The problem at this site is grease framed by charge. The target offers a strip of alanine, leucine and isoleucine side chains, but arginines and a few acids crowd around it. A binder has to cover the strip without stranding the charges, and each residue it places there has to suit both. The target is the N-terminal domain of the co-chaperone DjlA from Myxococcia, and the binder is a 71-residue miniprotein. Everything below, structures and binding outcomes alike, is computed from predicted complexes; nothing has been measured.

Target sequence: MDVANKLAVCKVVAQAILSDAEITDEERAFLDKLMERYQLDPAQRREVLRRNVGDDPAELVRGIDDPGARETTLRELARAVATDGVLAAAEEQLLARVADALGIPREKVEDLIADAVLES

Starting binder: GPEDGFEPVLKEEGGVPTLEVYLPPDKNWKSWLKLMARYWLDGEADKYEIEAVQDPDDPNYYKAIMRKKPQ

The two are predicted to dock like this:
Amino acid sequence: MDVANKLAVCKVVAQAILSDAEITDEERAFLDKLMERYQLDPAQRREVLRRNVGDDPAELVRGIDDPGARETTLRELARAVATDGVLAAAEEQLLARVADALGIPREKVEDLIADAVLES
Amino acid sequence: GPEDGFEPVLKEEGGVPTLEVYLPPDKNWKSWLKLMARYWLDGEADKYEIEAVQDPDDPNYYKAIMRKKPQ
Repeated sequence: MDVANKLAVCKVVAQAILSDAEITDEERAFLDKLMERYQLDPAQRREVLRRNVGDDPAELVRGIDDPGARETTLRELARAVATDGVLAAAEEQLLARVADALGIPREKVEDLIADAVLES
Repeated sequence: GPEDGFEPVLKEEGGVPTLEVYLPPDKNWKSWLKLMARYWLDGEADKYEIEAVQDPDDPNYYKAIMRKKPQ
């Protein structure tokens, strides 16, 4: 995956973490570990962390055209929101909106959620 | 501004680096602020203990106070 796609994944994960009333240590650690795995430099990590609560998660993924990158994006997002094994209704709605923007069928979204919950 | 994302400011208060940011008071931002402090301190974050506090007189104003660890 190129760096632009890696940034988009990290940004949408960051946006999802901020959609909850509570930001957990597990979610913070997940994002930090994701940025490290993608080898983002400090300026790129600062760009990820500069979130506006009004940002549209669907816009953050709009530029991802590769089908493999689209699936990876949604998979990482599902893992991030399921870190404590519980998925709130707002997080499910966010996943559905991002999946629609990525052109991923809702059946596949349910499979990714189930996998993420089992992994948590 | 809000359209550009939350922009923290790194200052020094009494010789102590302090990251200050204006955030909505709609959730507990302390964990997020600790992560921001790590990357705004330009690679020296491991030398510091980071305490995130909400300003008691202004609930929108958050600080990450970075005190050097003992050597």

In the starting model, one binder helix does most of the work. Its W32 lies over the target's A14, I17, L18, I23, L31 and L49, with W29 beside it on L18 and I23. Further along, L35 and M36 reach L49, R38 forms a salt bridge with D32, and Y39 and W40 sit among the target's arginines. Loop residues F6, E7 and K27 hold the edges. Each mutant below is compared with the incumbent, the best design so far.

The first mutant is Y39F + W40Y. Binder Y39 hydrogen-bonds to target D32 and R45 and rests on M35 and R45, while its backbone bonds to R46. W40 covers R46, L49 and R50. The calculation strongly disfavors the pair, so the incumbent stays. No reliable new contacts can be read from the model. Phenylalanine lacks tyrosine's hydroxyl, so lost polar contacts probably matter, but the share due to W40Y is unknown.

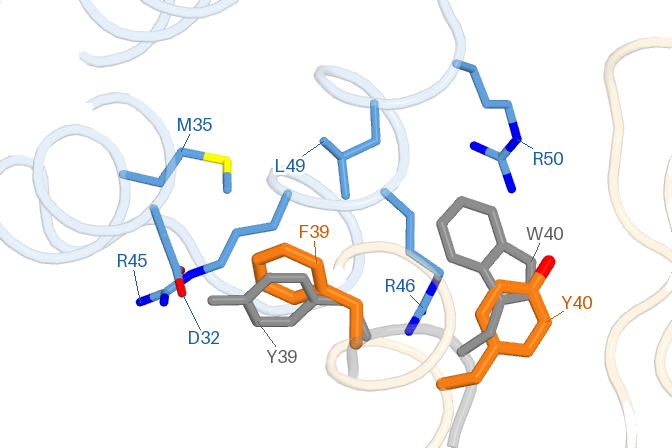
Y39F + W40Y laid onto the earlier pose, with old side chains gray, new ones orange and the target's D32, M35, R45, R46, L49 and R50 blue. Only one of the repeated predictions is pictured each time, with dashes for its possible hydrogen bonds; the description keeps to bonds found in a majority of the models.

Next is L35M. L35 sits mid-helix against the target's R28, D32 and L49. This edit is also strongly disfavored, and the incumbent is unchanged. The predicted complex is too uncertain to give contacts for M35. Both side chains are hydrophobic and similar in size, so nothing here explains so large a drop.

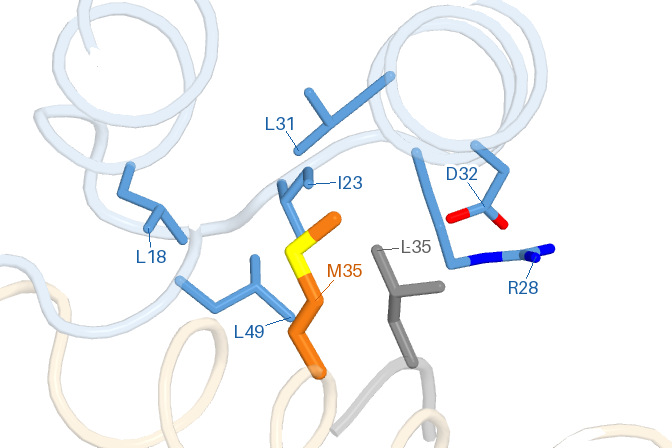
L35M, with the target's L18, I23, R28, L31, D32 and L49 drawn.

F6E moves to the N-terminal loop, where F6 lies on target R51 and V53 and shares a backbone-to-backbone hydrogen bond with R51. Here the calculation is indifferent: the mutant comes out level with the incumbent and is not carried forward. E6 has no lasting contact with the target, while binder P24 picks up V53. That new contact may offset part of the loss.

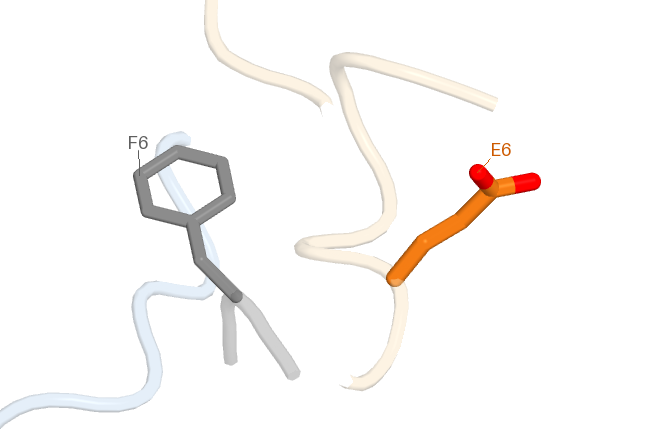
F6E, with the old binder laid onto the new pose and no target residue close enough to be drawn.

K27A + M36R changes a loop and the helix together. K27 hydrogen-bonds to the backbone of target L18 and rests on A21 and I23; M36 touches L49. The result is strongly disfavored, and the incumbent holds. The new side chains have no dependable placement. Alanine cannot make the lysine's side-chain hydrogen bond, and arginine brings positive charge toward a basic area. Either could hurt, and the pair doesn't separate them.

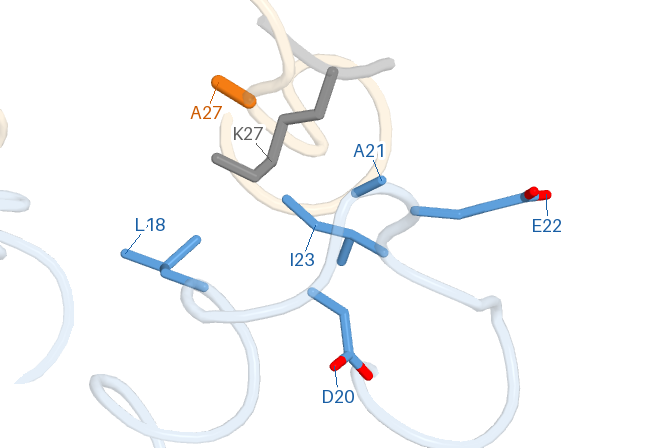
K27A laid onto the earlier pose, with the target's L18, D20, A21, E22 and I23 drawn.

R38A is a cleaner test, a single edit to the helix residue that forms a salt bridge with target D32. It is disfavored by a wide margin, so R38 stays in the incumbent. The model gives no trustworthy contacts for A38. Alanine has no charge to pair with D32, and losing that salt bridge is the likely reason.

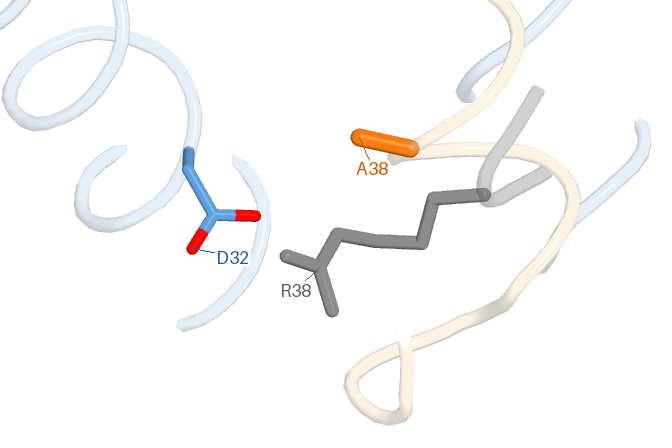
R38A, with the target's D32 drawn.

N28S concerns a loop residue just before the helix, where N28 only grazes target A21 and I23. Even so, the calculation comes down heavily against the edit, and the incumbent is kept. The binding pose is no longer well defined. So slight a contact doesn't explain so large an effect.

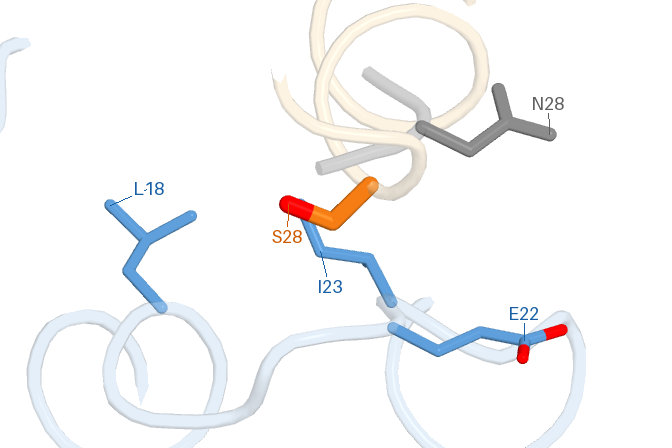
N28S laid onto the earlier pose, with the target's L18, E22 and I23 drawn.

L35V returns to the helix position that rests on target R28, D32 and L49. It too is strongly disfavored, leaving the incumbent as it was. No settled contacts replace the old ones. Valine is shorter than leucine, so it may fill this spot less well, though size alone would not account for the L35M result.

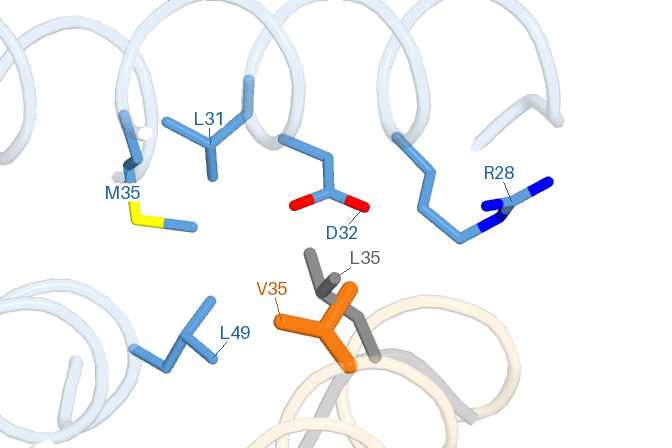
L35V laid onto the earlier pose, with the target's R28, L31, D32, M35 and L49 drawn.

K27E + R38L alters two basic residues: K27, bonded to the backbone of target L18 and lying on A21 and I23, and R38, paired with D32. The calculation strongly disfavors the mutant, and neither edit is kept. Its interface can't be read with confidence. Leucine, like alanine, cannot form the salt bridge with D32, so R38L may be enough to cause the drop; what K27E adds is unclear.

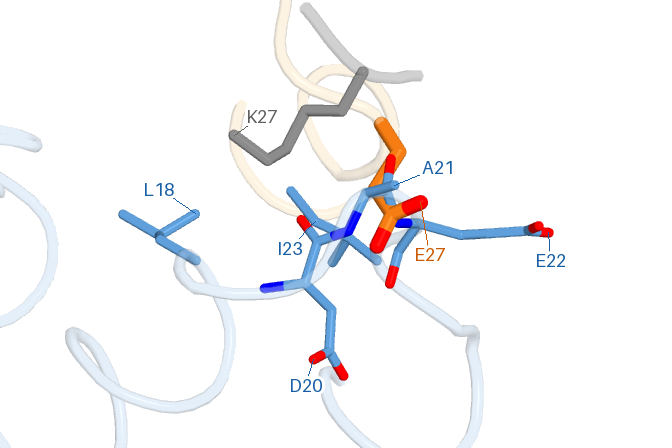
K27E laid onto the earlier pose, with the target's L18, D20, A21, E22 and I23 drawn.

In E3K + W29S, E3 is a loop residue only marginally near target N52, whereas W29 covers L18 and I23 from the start of the helix. The mutant is disfavored, plainly but less severely than most so far, and the incumbent remains. The new contacts are unresolved. Serine is small and polar where tryptophan was covering grease, which is a likely cost, but E3K is not tested apart from it.

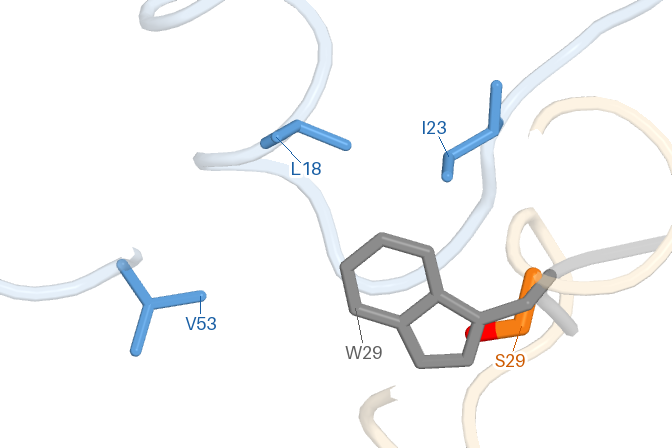
W29S laid onto the earlier pose, with the target's L18, I23 and V53 drawn.

D4A + S31G pairs a loop edit with a helix edit. D4 has a marginal contact with target N52, and S31 hydrogen-bonds to D25 and R28. This mutant is favored by the calculation and becomes the incumbent, carrying A4 and G31. A4 stays near N52, G31 keeps only a light touch on R28, and K27 gains a hydrogen bond to the backbone of D20. Meanwhile F6 loses V53, W32 loses I17 and L35 loses R28. On balance the contacts don't explain the gain, and credit can't be split between the two edits.

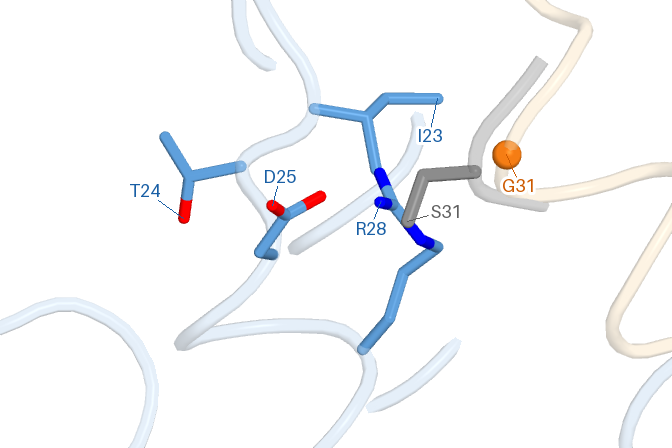
S31G, with the target's I23, T24, D25 and R28 drawn.

L35M now comes up again on this new background, where L35 rests on target D32 and L49. This time the calculation strongly favors it, and M35 joins A4 and G31 in the incumbent. Binder M35 touches R28 as well as D32 and L49. F6 reaches L49 and regains its backbone-to-backbone bond with R51, and W32 hydrogen-bonds to the backbone of L49. K27 gives up A21, and Y39 gives up its packing on D32 and its bond to R45. Methionine's longer, flexible side chain may help it reach R28, but the same edit failed on the starting design, so its value depends on the surroundings.

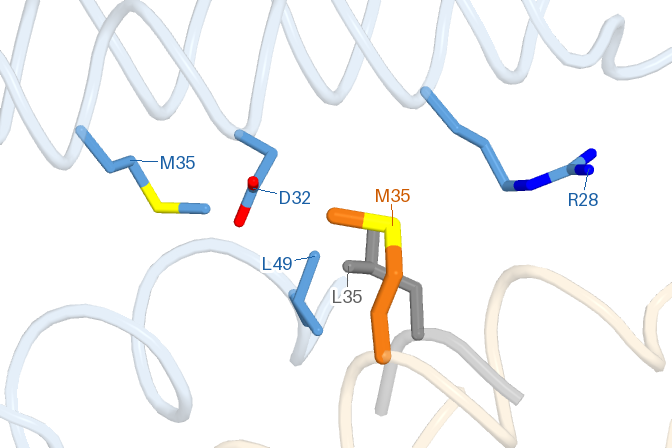
L35M on the newer background, with the target's R28, D32, M35 and L49 drawn.

W32Y tests the central tryptophan, which now covers target A14, L18, I23, R28, L31 and L49 and bonds to the backbone of L49. The edit is strongly disfavored, and W32 stays. Y32 keeps that hydrogen bond but packs only on L18 and L49. Elsewhere, A4 loses a backbone-to-backbone bond with V53, and K27 loses its bond to the backbone of D20. Tyrosine's smaller ring system probably leaves too much of the greasy strip uncovered.

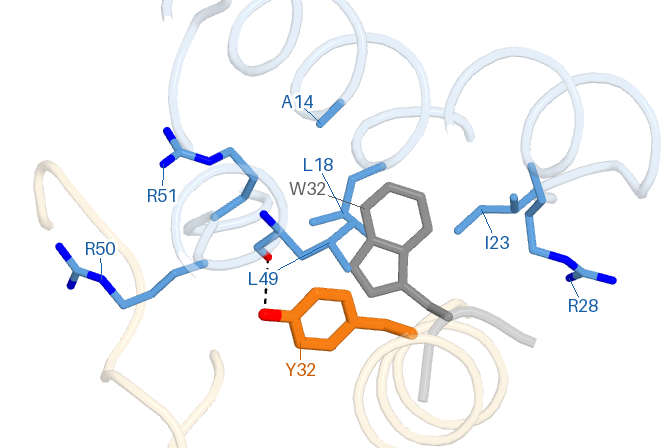
W32Y, with the target's A14, L18, I23, R28, L49, R50 and R51 drawn.

F6L revisits the loop position, where F6 now lies on target L49 and keeps its backbone-to-backbone bond with R51. The calculation rejects this edit strongly, so the incumbent retains F6. L6 keeps the backbone bond but loses L49. K27 gains A21 and W32 gains I17, while M36 trades R46 for R50. The lost aromatic contact with L49 may matter here; F6 had no such contact in the starting design, where F6E made no difference.

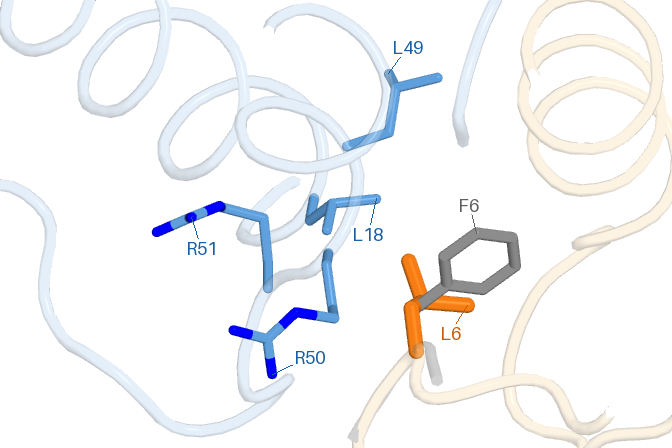
F6L, with the target's L18, L49, R50 and R51 drawn.

M35F puts an aromatic ring at the helix position where binder M35 touches target R28, D32 and L49. It is strongly disfavored, and M35 is retained. F35 packs on R28, L31 and D32 but not L49. F6 also loses L49, and W32 loses A14 and its bond to the backbone of L49, while D42 gains a salt bridge with R46. The bulkier, stiffer ring probably fits less well among these neighbors.

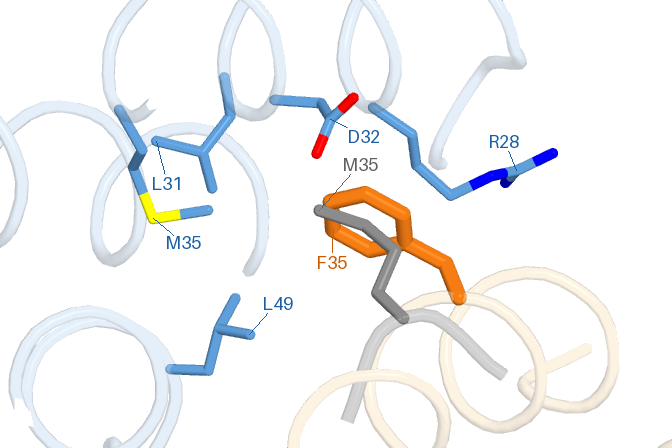
M35F, with the target's R28, L31, D32, M35 and L49 drawn.

M36Q + Y39R changes two neighbors on the helix. M36 packs on target R46 and L49. Y39 bonds to D32, rests on M35, R45 and L49, and bonds through its backbone to R46. The pair is strongly disfavored, with no change to the incumbent. The predicted arrangement is too unsure to list new contacts. Arginine at 39 would bring positive charge close to R45 and R46, a plausible penalty, though M36Q may contribute.

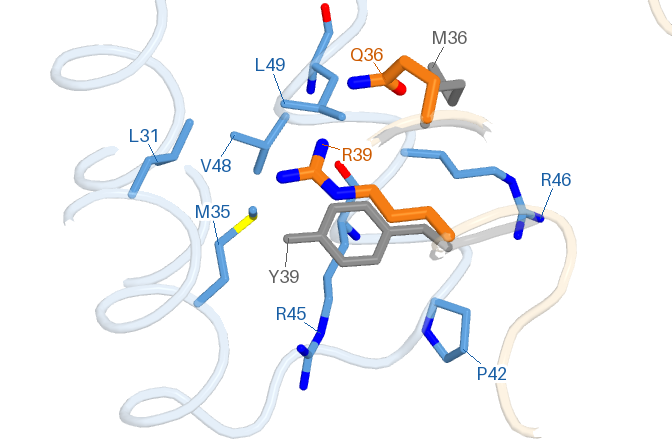
M36Q + Y39R laid onto the earlier pose, with the target's L31, M35, P42, R45, R46, V48 and L49 drawn.

K27I + W32Y combines a loop edit with one already seen alone. K27 hydrogen-bonds to the backbone of target L18 and D20 and packs on L18 and I23; W32 has the broad coverage described above. Again the calculation is strongly against it, and the incumbent survives. Neither new residue has a firm position. W32Y may suffice to explain this, so the effect of K27I, which removes a charged, hydrogen-bonding side chain, stays open.

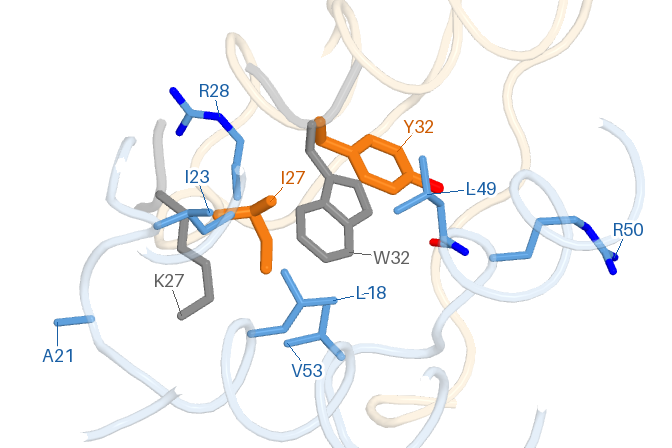
K27I + W32Y laid onto the earlier pose, with the target's L18, A21, I23, R28, L49, R50 and V53 drawn.

K27R + G31L keeps the positive charge at 27, where lysine bonds to the backbone of target L18 and D20, and puts a larger side chain at 31, where glycine barely meets R28. The mutant is strongly disfavored, and K27 and G31 remain. The model offers no firm contacts for either new residue. Leucine's added bulk beside R28 is one possible cause, but the arginine could be at fault too.

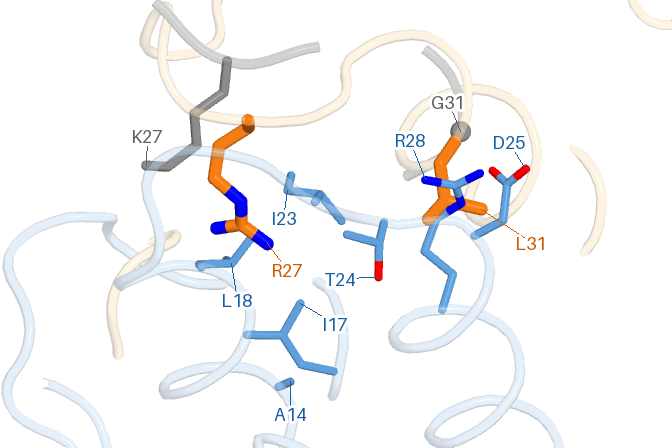
K27R + G31L laid onto the earlier pose, with the target's A14, I17, L18, I23, T24, D25 and R28 drawn.

E3D + D42Y touches the edges. E3 has no lasting target contact, and binder D42 rests on target P42. This pair is strongly disfavored as well, so both original residues stay. D3 still touches nothing, while Y42 packs on P42 and R45. A4 loses its backbone-to-backbone bond with V53, and M35 loses D32. Those losses may contribute, but the contacts don't clearly explain so large a drop.

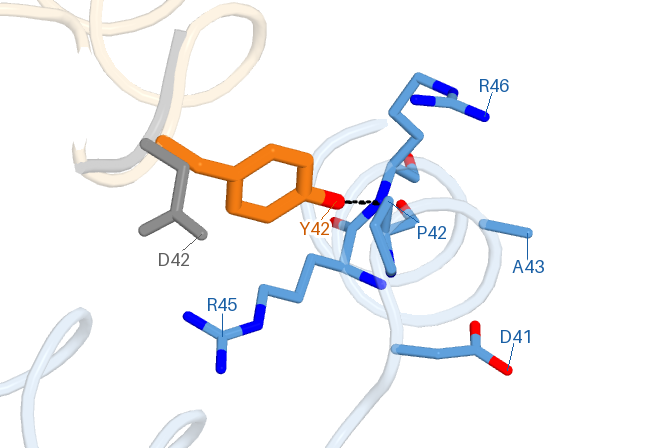
D42Y, with the old binder laid onto the new pose and the target's D41, P42, A43, R45 and R46 drawn.

That leaves the incumbent with D4A + S31G + L35M as the best design overall, strongly favored over the start by the calculation.

Final binder: GPEAGFEPVLKEEGGVPTLEVYLPPDKNWKGWLKMMARYWLDGEADKYEIEAVQDPDDPNYYKAIMRKKPQ

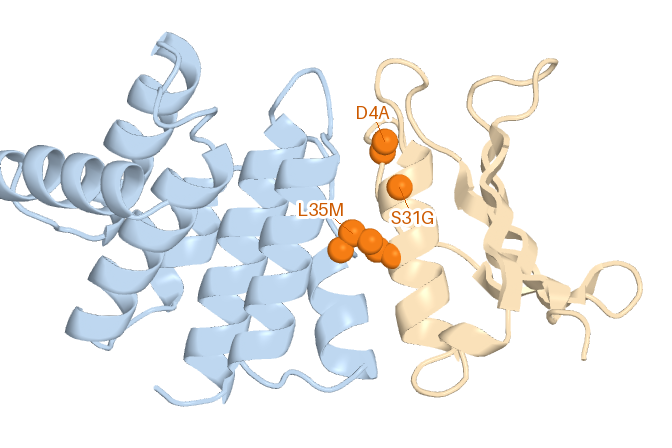
The whole final complex, with the target pale blue, the binder pale orange and the side chains that differ from the start as orange spheres.

So what does this target want from a binder? The predictions favor a large aromatic at the center: keep W32 over A14, L18, I23, L31 and L49, since even tyrosine covers too little. W29 extends that cover onto L18, I23 and V53, and swapping it for a small polar residue looks risky, though that was only tried alongside E3K.

Position 35 wants a flexible, medium-sized hydrophobic side chain. Methionine is favored there once A4 and G31 are present, but not on the starting design; valine fails on the start and phenylalanine on the later background. Keep A4 and G31 together, because their separate effects are unknown.

Around the rim, polarity and charge need partners. K27 suits the backbone of L18 and D20, and alanine, glutamate, isoleucine and arginine all appear in disfavored mutants, each with a second edit. R38 is worth keeping: removing it alone is costly in the starting design, although its salt bridge with D32 is not among the final model's steady contacts. Y39 serves D32 and the arginine side at once, and M36 gives a hydrophobic touch to L49 and R46; their replacements were tested only in pairs, but avoiding extra positive charge near R45 and R46 is sensible. E7 pairs with R50 and was never varied.

At position 6, prefer phenylalanine once it reaches L49, where leucine is a poor substitute; glutamate was neutral only in the starting design. Finally, leave N28 alone, even though its contacts don't show why, and treat D42Y with caution. Retest an edit when its surroundings change, as L35M shows.